A binder for this site has to handle two kinds of chemistry side by side: a proline and a tyrosine that offer nonpolar rings, and acidic loop residues that are costly to bury without a charged or hydrogen-bonding partner. The target is a DUF2442 domain-containing protein from Bacteroidota, and the binder is an antibody Fv.

Target sequence: MGENTRAKDKGEKRKNHQKNVNLQVVTAKWIEGYKIQIGFNDVSQQLVDFGPYLATHSHPYIDPYKELDQFKTFHIDRGNLVWGEDWDMIFPTWKLHRGYL

Starting Fv: VH: EVQLQESGPSLVKPSQTLSLTCSVTGDSVSSESWSWIRKFPGNKLEYMGYIDDEGDTGYHPSLKSRISITRDTSKNQHYLQLSSVTTEDTATYYCANITLEYWGEGTLVTVSA VL: DIVLTQSPATLSVTPGDSVSLSCRASQSVRNFLHWYQQKSHESPRLLIKYVKKLHSGIPSRFSGSGSGTDFTLSINSVETEDFGMYFCQQIKGEIYTFGGGTKLEIK

In silico complex, binder last:
């Protein structure tokens, strides 16, 4: 169990589907509030609202990113949308791709 | 505001199981994650473990074989069980939320023959 | 486990003095470090989150600094209600750990 495992999404276990093996985040743009417009390597896009997740979860790795200035520090690393230099908060790419967490 | 209160026996014999209850009152507590912490004589604090809002637990490695944290969301309670206690388990036991912003009053548990 | 070493073990001061308490980690905890106060017969009270974020209701005379492995809690002009134990805590590792504490007592 890695150091940042507790900050990772603890929701539904990621299902292994052939199409989802290579799914990658390629663009991410903050829109407003806790909403990010996310583009994927399959040319699709999703507007994902992180607000509901952040309002219902409390964890020391997640809680800093409830402050909007900190939320906006996301970046793309190896095809994943991540927060923090140690991947403090991440979400399975397939959940981002479906448009809701 | 969230309030926490520990309850349980103050004296436990060696080899028995220590059982404590944390009762939680205040705002919407059923979706929160909870922790147990103890303070030994000499002011040493030890984080024992947690139970999260999905019922998953994480435990201090030194306690993993003896500890169980469970919850009953309908009663807004969570529970600590520590089996096979020795005198070295004598401590003040606290419950808290996972971010340790809210703490119970603490209860002293003495393990003695 | 990440070991936190607090120094000094005891600090004797007069109300009005300004003080600094040290916490050093055995490996980097980045900014995942909190400070707590505990007075006799009371539960710990969260003072500062993430090195320097003052917790709600905590007086502004408390402040924190540092990063990585070397951290400081400062109290500007100690008040009589400030005497007690102070603990640092790291939340970077798989298991949280606390420092051994610094006792702040009246000279």
């Amino acid at each position: 169990m890695g150091e940042n495992t507790r900050a990772k999404d603890k929701g539904e276990k990621r299902k292994n589907h052939q199409k989802n093996v290579n799914l990658q985040v390629v663009t991410a743009k903050w829109i407003e509030g806790y909403k990010i417009q996310i583009g994927f390597n399959d040319v699709s896009q999703q507007l994902v609202d992180f607000g509901p997740y952040l309002a219902t979860h409390s964890h020391p790795y997640i809680d800093p990113y409830k402050e909007l200035d900190q939320f906006k520090t996301f970046h793309i690393d190896r095809g994943n949308l991540v927060w923090g230099e140690d991947w403090d908060m991440i979400f399975p790419t397939w959940k981002l791709h479906r448009g809701y967490l | 505001e969230v309030q926490l209160q520990e309850s349980g026996p103050s004296l436990v014999k060696p080899s028995q199981t220590l059982s404590l209850t944390c009762s939680v009152t205040g705002d919407s507590v059923s979706s929160e994650s909870w922790s147990w912490i103890r303070k030994f004589p000499g002011n040493k604090l030890e984080y024992m473990g947690y139970i999260d809002d999905e019922g998953d637990t994480g435990y201090h490695p030194s306690l993993k074989s003896r500890i169980s944290i469970t919850r009953d969301t309908s009663k807004n309670q969570h529970y600590l069980q520590l089996s096979s206690v020795t005198t070295e388990d004598t401590a003040t036991y606290y419950c808290a939320n996972i971010t340790l912003e809210y703490w119970g009053e603490g209860t002293l548990v003495t393990v003695s023959a | 486990d990440i070991v936190l070493t607090q120094s000094p073990a005891t600090l004797s001061v007069t109300p009005g003095d300004s003080v600094s308490l040290s916490c050093r980690a055995s490996q980097s905890v980045r900014n995942f470090l909190h400070w707590y106060q505990q007075k006799s017969h009371e539960s710990p009270r969260l003072l500062i989150k993430y090195v320097k974020k003052l917790h709600s209701g905590i007086p502004s005379r408390f402040s924190g600094s540092g990063s990585g492995t070397d951290f400081t809690l400062s109290i500007n002009s100690v008040e009589t209600e400030d005497f007690g134990m102070y603990f640092c805590q790291q939340i970077k590792g798989e298991i949280y750990t606390f420092g051994g504490g610094t006792k702040l007592e009246i000279k």

All structures and effects on binding here are computed, with nothing measured. Binder residues are marked VH or VL and numbered sequentially along each chain; unmarked residues are the target's.

In the starting model, VL Phe32, Tyr50, Ile91 and Tyr96 gather around the target's Pro60, Tyr61 and Pro64. VL Arg30 and Lys92 meet the acidic cluster of Glu85, Asp86 and Asp88, while VL Lys53 pairs with Glu67 and VH Asp52 with Lys10. Each mutant is built on and compared with the working design, the best one so far.

## VH position 31

Tryptophan in place of VH Ser31 is predicted to be harmless. The serine only grazes Thr56, whereas the indole rests against it and the pose shifts. The extra contact brings no clear gain, so the serine stays.

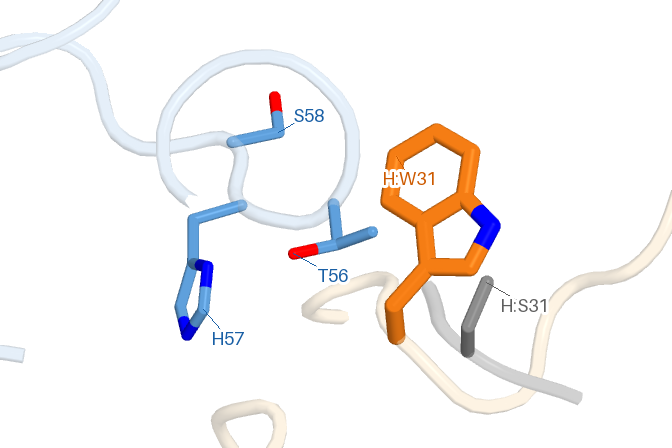
Tryptophan at VH 31 near Thr56, His57 and Ser58, with the old side chain gray, the new one orange and the target blue. Throughout, dashed lines are the polar contacts of just the one model drawn; the text follows the consensus of the predictions, so the two can differ.

## VH 50 with VL 30 and 94

This mutant has asparagine in place of VH Tyr50, histidine in place of VL Arg30 and leucine in place of VL Glu94. It ranks worse and cannot be placed reliably on the target. VH Tyr50 and VL Glu94 make little contact, but VL Arg30 forms salt bridges with all three acids of the cluster. A shorter, mostly neutral histidine is the likeliest culprit, though it is not tested alone.

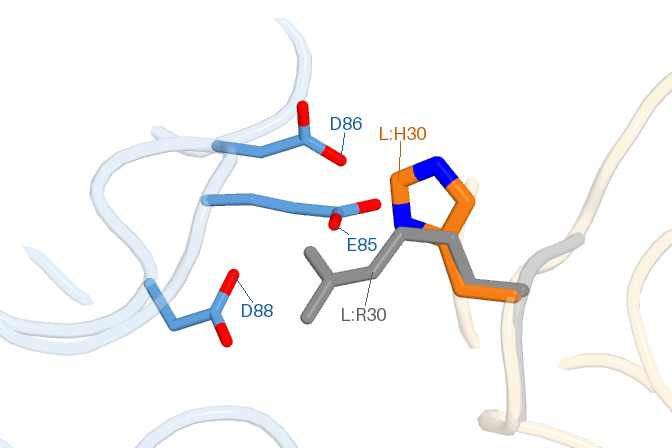
Histidine at VL 30, overlaid on the earlier pose beside Glu85, Asp86 and Asp88.

## VL position 32

Leucine in place of VL Phe32 is predicted to weaken binding. The phenyl ring lies against Tyr61 and Asp88, and the mutant has no dependable pose. Leucine is also hydrophobic, so the flat ring probably matters.

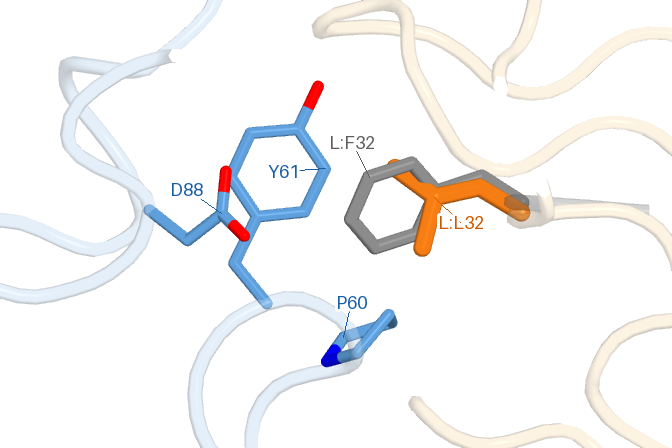
Leucine at VL 32, overlaid on the earlier pose near Pro60, Tyr61 and Asp88.

## VL 32, 53 and 91

With tyrosine in place of VL Phe32, arginine in place of VL Lys53 and phenylalanine in place of VL Ile91, the ranking hardly moves. In a shifted pose, VL Tyr32 keeps the Tyr61 contact and hydrogen-bonds to Asp88. VL Phe91 adds Tyr61 to the isoleucine's Pro60 contact, but VL Arg53 loses the Glu67 salt bridge. Gains and losses may cancel, and none of the three is kept.

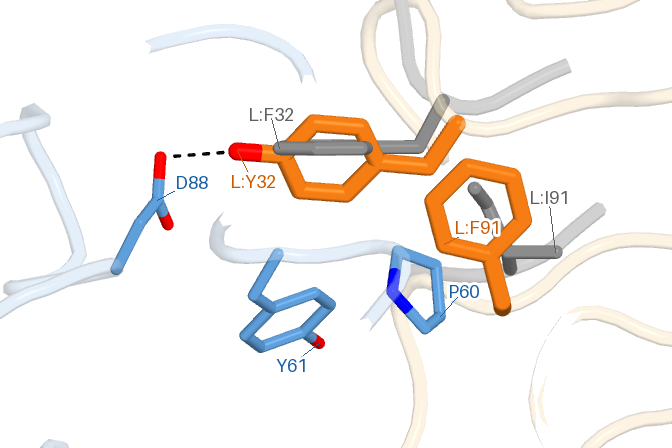
Tyrosine at VL 32 and phenylalanine at VL 91, with Pro60, Tyr61 and Asp88.

## VH 54 and 98 with VL 92

Threonine in place of VH Glu54, glutamine in place of VH Ile98 and isoleucine in place of VL Lys92 are together predicted to be harmful. The pose becomes uncertain. Both original VH residues are only marginal contacts, so suspicion falls on removing the charge that pairs VL Lys92 with Asp86.

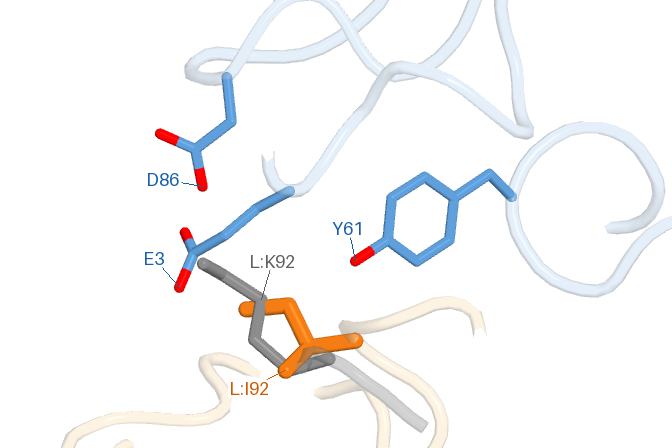
Isoleucine at VL 92, overlaid on the earlier pose near Tyr61 and Asp86.

## VH position 98

Valine in place of VH Ile98 ranks about the same. It trades glancing contacts with Ser58 and Pro60 for contact with Met1. Either branched side chain seems adequate, and the isoleucine remains.

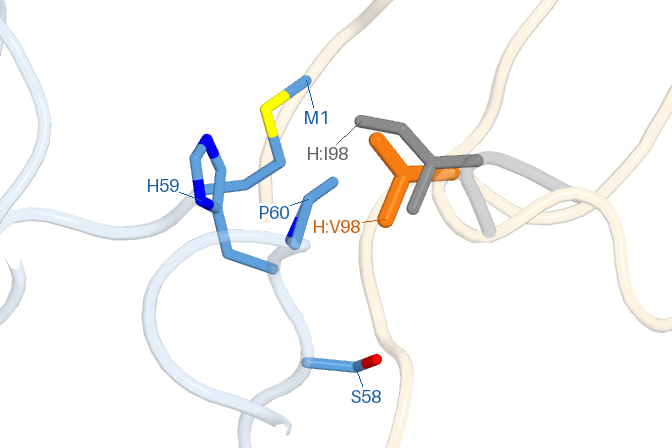
Valine at VH 98 with Met1, Ser58, His59 and Pro60.

## VL position 92

Arginine in place of VL Lys92 is predicted to strengthen binding. Lysine reaches Asp86 alone among the acids, while arginine bridges both Glu85 and Asp86. The pose shifts, and a backbone hydrogen bond to Tyr61 drops out of this model. The longer side chain and broad guanidinium group plausibly suit neighboring carboxylates. This becomes the working design.

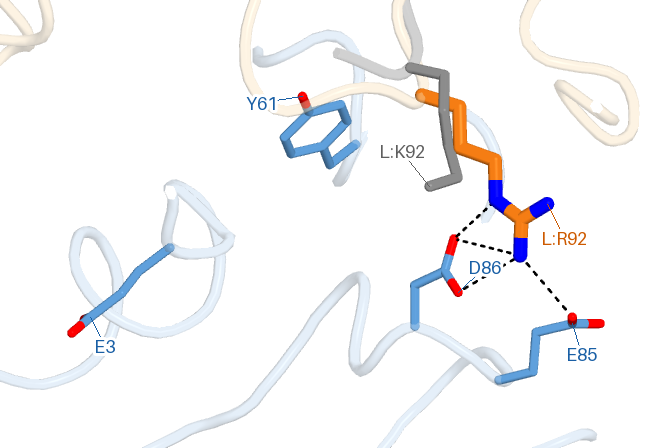
Arginine at VL 92 with Tyr61, Glu85 and Asp86.

## VH position 99

Predicted binding is essentially unchanged with valine in place of VH Thr99. Threonine sits against His59 and Pro60, and the similarly shaped valine retains Pro60. The hydroxyl appears to add little, but the substitution is not adopted.

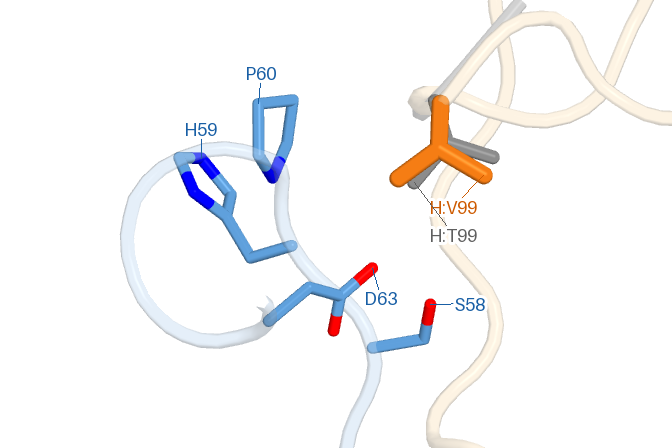
Valine at VH 99 with Ser58, His59 and Pro60.

## VL position 32 again

Histidine in place of VL Phe32 ranks far worse, and no convincing pose emerges. Taken with the leucine and tyrosine mutants, this suggests that Tyr61 favors a six-membered aromatic neighbor over a smaller, more polar imidazole.

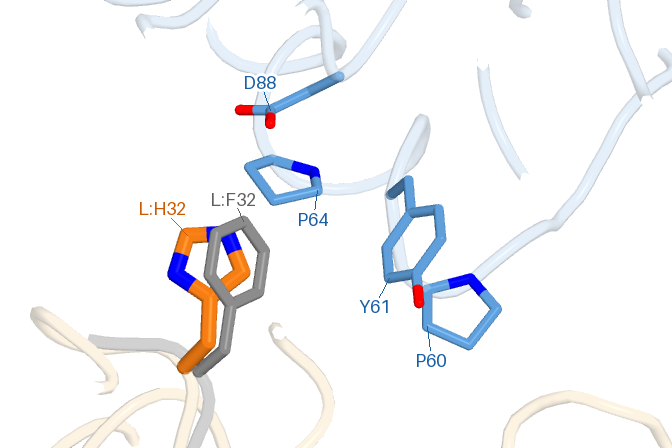
Histidine at VL 32, overlaid on the earlier pose near Pro60, Tyr61 and Asp88.

## VL position 50

Aspartate in place of VL Tyr50 is predicted to bind far worse. The tyrosine hydrogen-bonds to the backbone of Pro60 and leans on Pro64, while the mutant finds no reliable placement. Aspartate is probably too short for either job, and it brings negative charge toward an acidic surface.

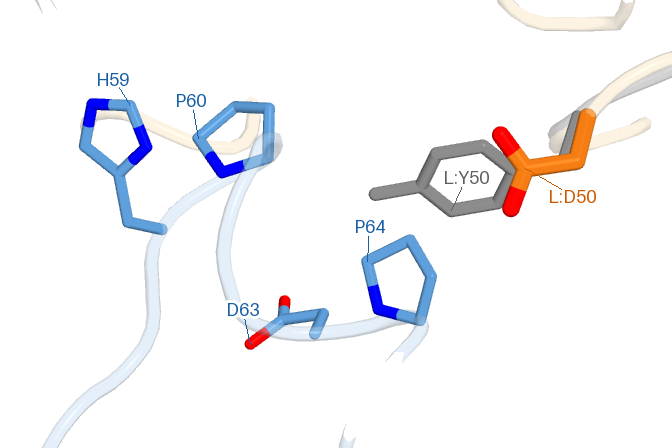
Aspartate at VL 50, overlaid on the earlier pose near Pro60, Asp63 and Pro64.

## VH position 50

On its own, asparagine in place of VH Tyr50 is predicted to be helpful. The tyrosine just brushes Thr5 and the asparagine has no lasting contact, so the contacts do not explain the gain. It joins the working design. The result also points to the VL substitutions as the trouble in the earlier mutant containing it, although the background has changed.

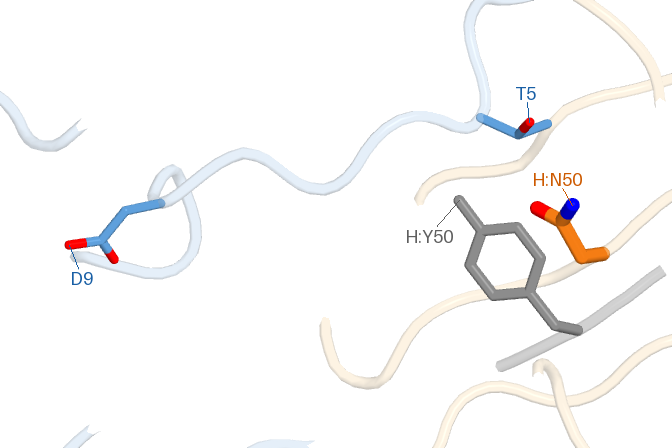
Asparagine at VH 50 with Thr5 and Asp9.

## VH 54 and 99 with VL 91

A mutant with serine in place of VH Glu54, asparagine in place of VH Thr99 and phenylalanine in place of VL Ile91 ranks better. VH Ser54 gives up a contact with Gly11, and VH Asn99 exchanges contact with His59 and Pro60 for a hydrogen bond to Ser58. VL Phe91 covers both Pro60 and Tyr61, keeping the backbone hydrogen bond to Tyr61 that the isoleucine makes in the working design. The amide and the larger ring could each help, but this mutant cannot divide the credit. All three are carried forward.

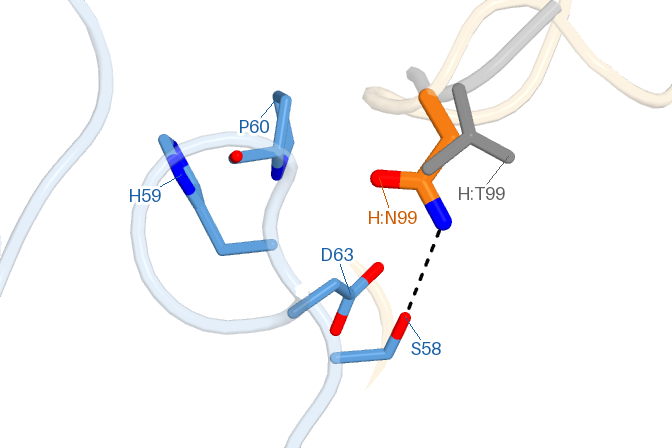
Asparagine at VH 99 with Ser58, His59 and Pro60.

## VL position 53

Tyrosine in place of VL Lys53 is predicted to weaken binding greatly. The lysine by now only skims Glu67, whereas tyrosine lies against it and hydrogen-bonds to Asp69 in a shifted pose. These added contacts do not account for the loss. Positive charge may be useful near these acids even without a firm salt bridge.

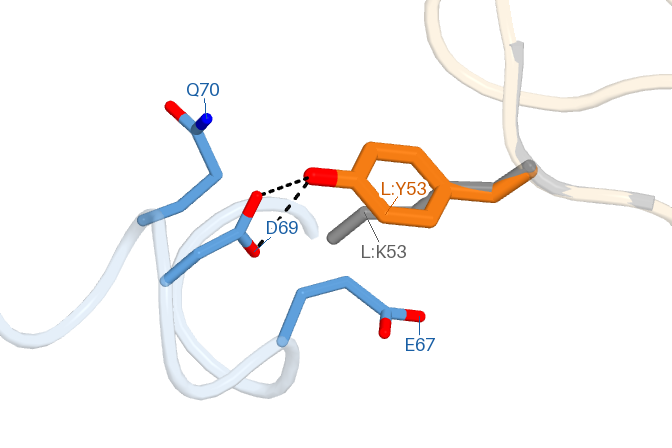
Tyrosine at VL 53 with Glu67, Asp69 and Gln70, the old binder overlaid on the new pose.

## VL position 55

Aspartate in place of VL His55 leaves the ranking about level. The pose moves, but neither residue holds a contact with the target, which may be why an acid is tolerated here. Histidine is retained.

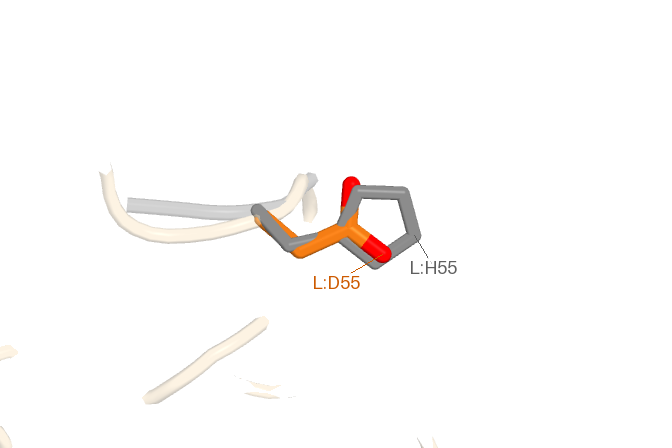
Aspartate at VL 55, with no target residue close enough to draw.

## VH 99 with VL 92 and 94

Combining threonine in place of VH Asn99, lysine in place of VL Arg92 and aspartate in place of VL Glu94 gives a mutant that ranks far worse. The pose shifts, and the two reversions remove the Ser58 hydrogen bond and the Glu85 salt bridge. VH Thr99 returns to His59 and Pro60, and VL Asp94 grazes Met1 and Gly2. The lost polar contacts are a plausible cause, though their shares are unknown.

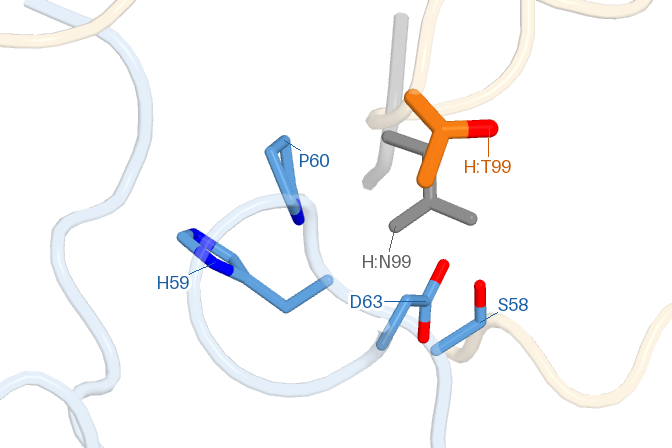
Threonine at VH 99 with Ser58, His59 and Pro60.

## VH 32 and 50 with VL 92

Glycine in place of VH Glu32, glycine in place of VH Asn50 and leucine in place of VL Arg92 are predicted to be very harmful as a set. No trustworthy pose remains. The original VH residues make little or no contact, while leucine cannot replace the arginine's salt bridges to Glu85 and Asp86. The glycines may also loosen the VH loops.

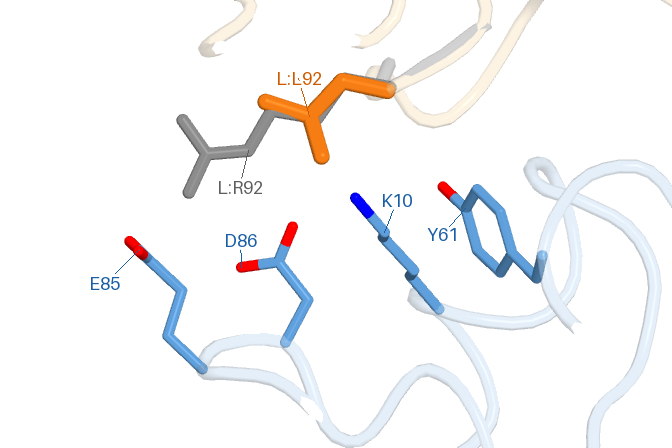
Leucine at VL 92, overlaid on the earlier pose near Tyr61, Glu85 and Asp86.

## VH position 99 again

Valine in place of VH Asn99 is predicted to bind worse. The pose shifts, and contact with His59 and Pro60 replaces the hydrogen bond to Ser58. Since valine and threonine ranked alike earlier, this single substitution suggests that the asparagine amide offers something both lack.

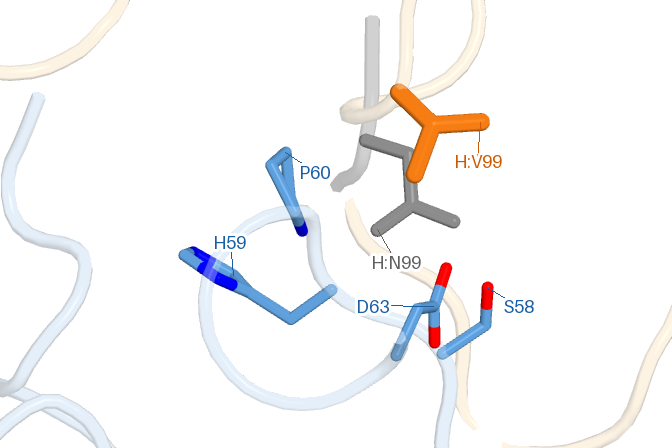
Valine at VH 99 beside Ser58, His59 and Pro60.

## VH position 50 again

Aspartate in place of VH Asn50 makes no clear difference to predicted binding. The pose shifts, but neither side chain engages the target consistently. Both small polar residues seem acceptable, and asparagine stays.

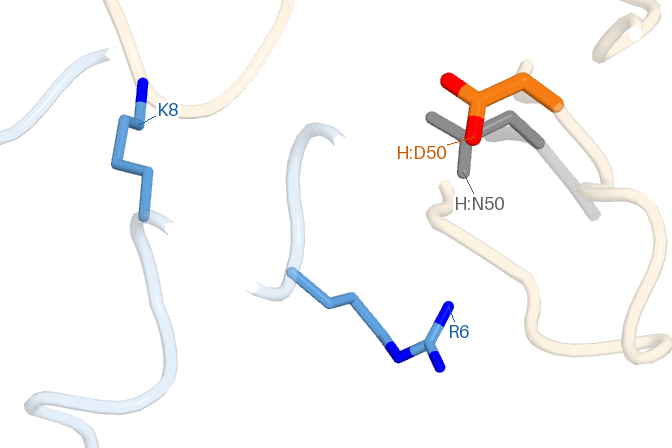
Aspartate at VH 50 with Arg6 and Lys8.

## What this target wants

The best design carries VH Asn50, Ser54 and Asn99 with VL Phe91 and Arg92. It ranks far better than the start, and its predicted interface is moderately confident.

Final Fv: VH: EVQLQESGPSLVKPSQTLSLTCSVTGDSVSSESWSWIRKFPGNKLEYMGNIDDSGDTGYHPSLKSRISITRDTSKNQHYLQLSSVTTEDTATYYCANINLEYWGEGTLVTVSA VL: DIVLTQSPATLSVTPGDSVSLSCRASQSVRNFLHWYQQKSHESPRLLIKYVKKLHSGIPSRFSGSGSGTDFTLSINSVETEDFGMYFCQQFRGEIYTFGGGTKLEIK

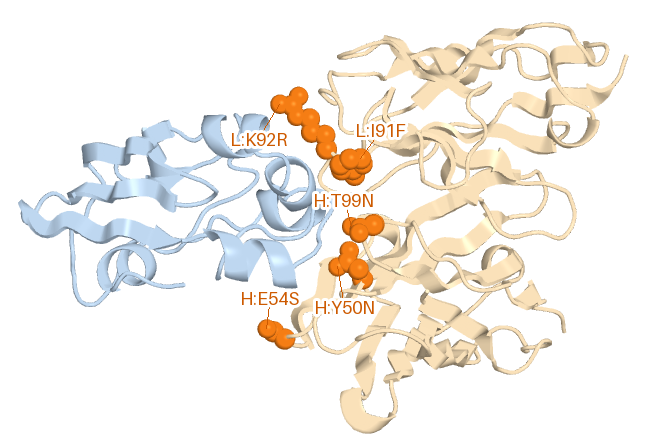
The final complex, with the target pale blue, the binder pale orange and side chains that differ from the start as orange spheres.

The predictions favor aromatic rings around Pro60, Tyr61 and Pro64: phenylalanine, or possibly tyrosine, at VL 32, and tyrosine at VL 50, where it also bonds to the target backbone. Phenylalanine fits at VL 91, though it is never tested alone. The acidic cluster is best met by arginines at VL 30 and 92, with the clearer evidence at 92. On VH, the models favor asparagine at 99 for Ser58, a branched hydrophobic residue at 98 near His59 and Pro60, and a small polar residue at 50.

They disfavor leucine or histidine at VL 32, aspartate at VL 50, tyrosine at VL 53 and, judging from combined substitutions, loss of positive charge at VL 30 or 92. Extra contact alone, as at VH 31 and VL 53, is no guarantee of better predicted binding.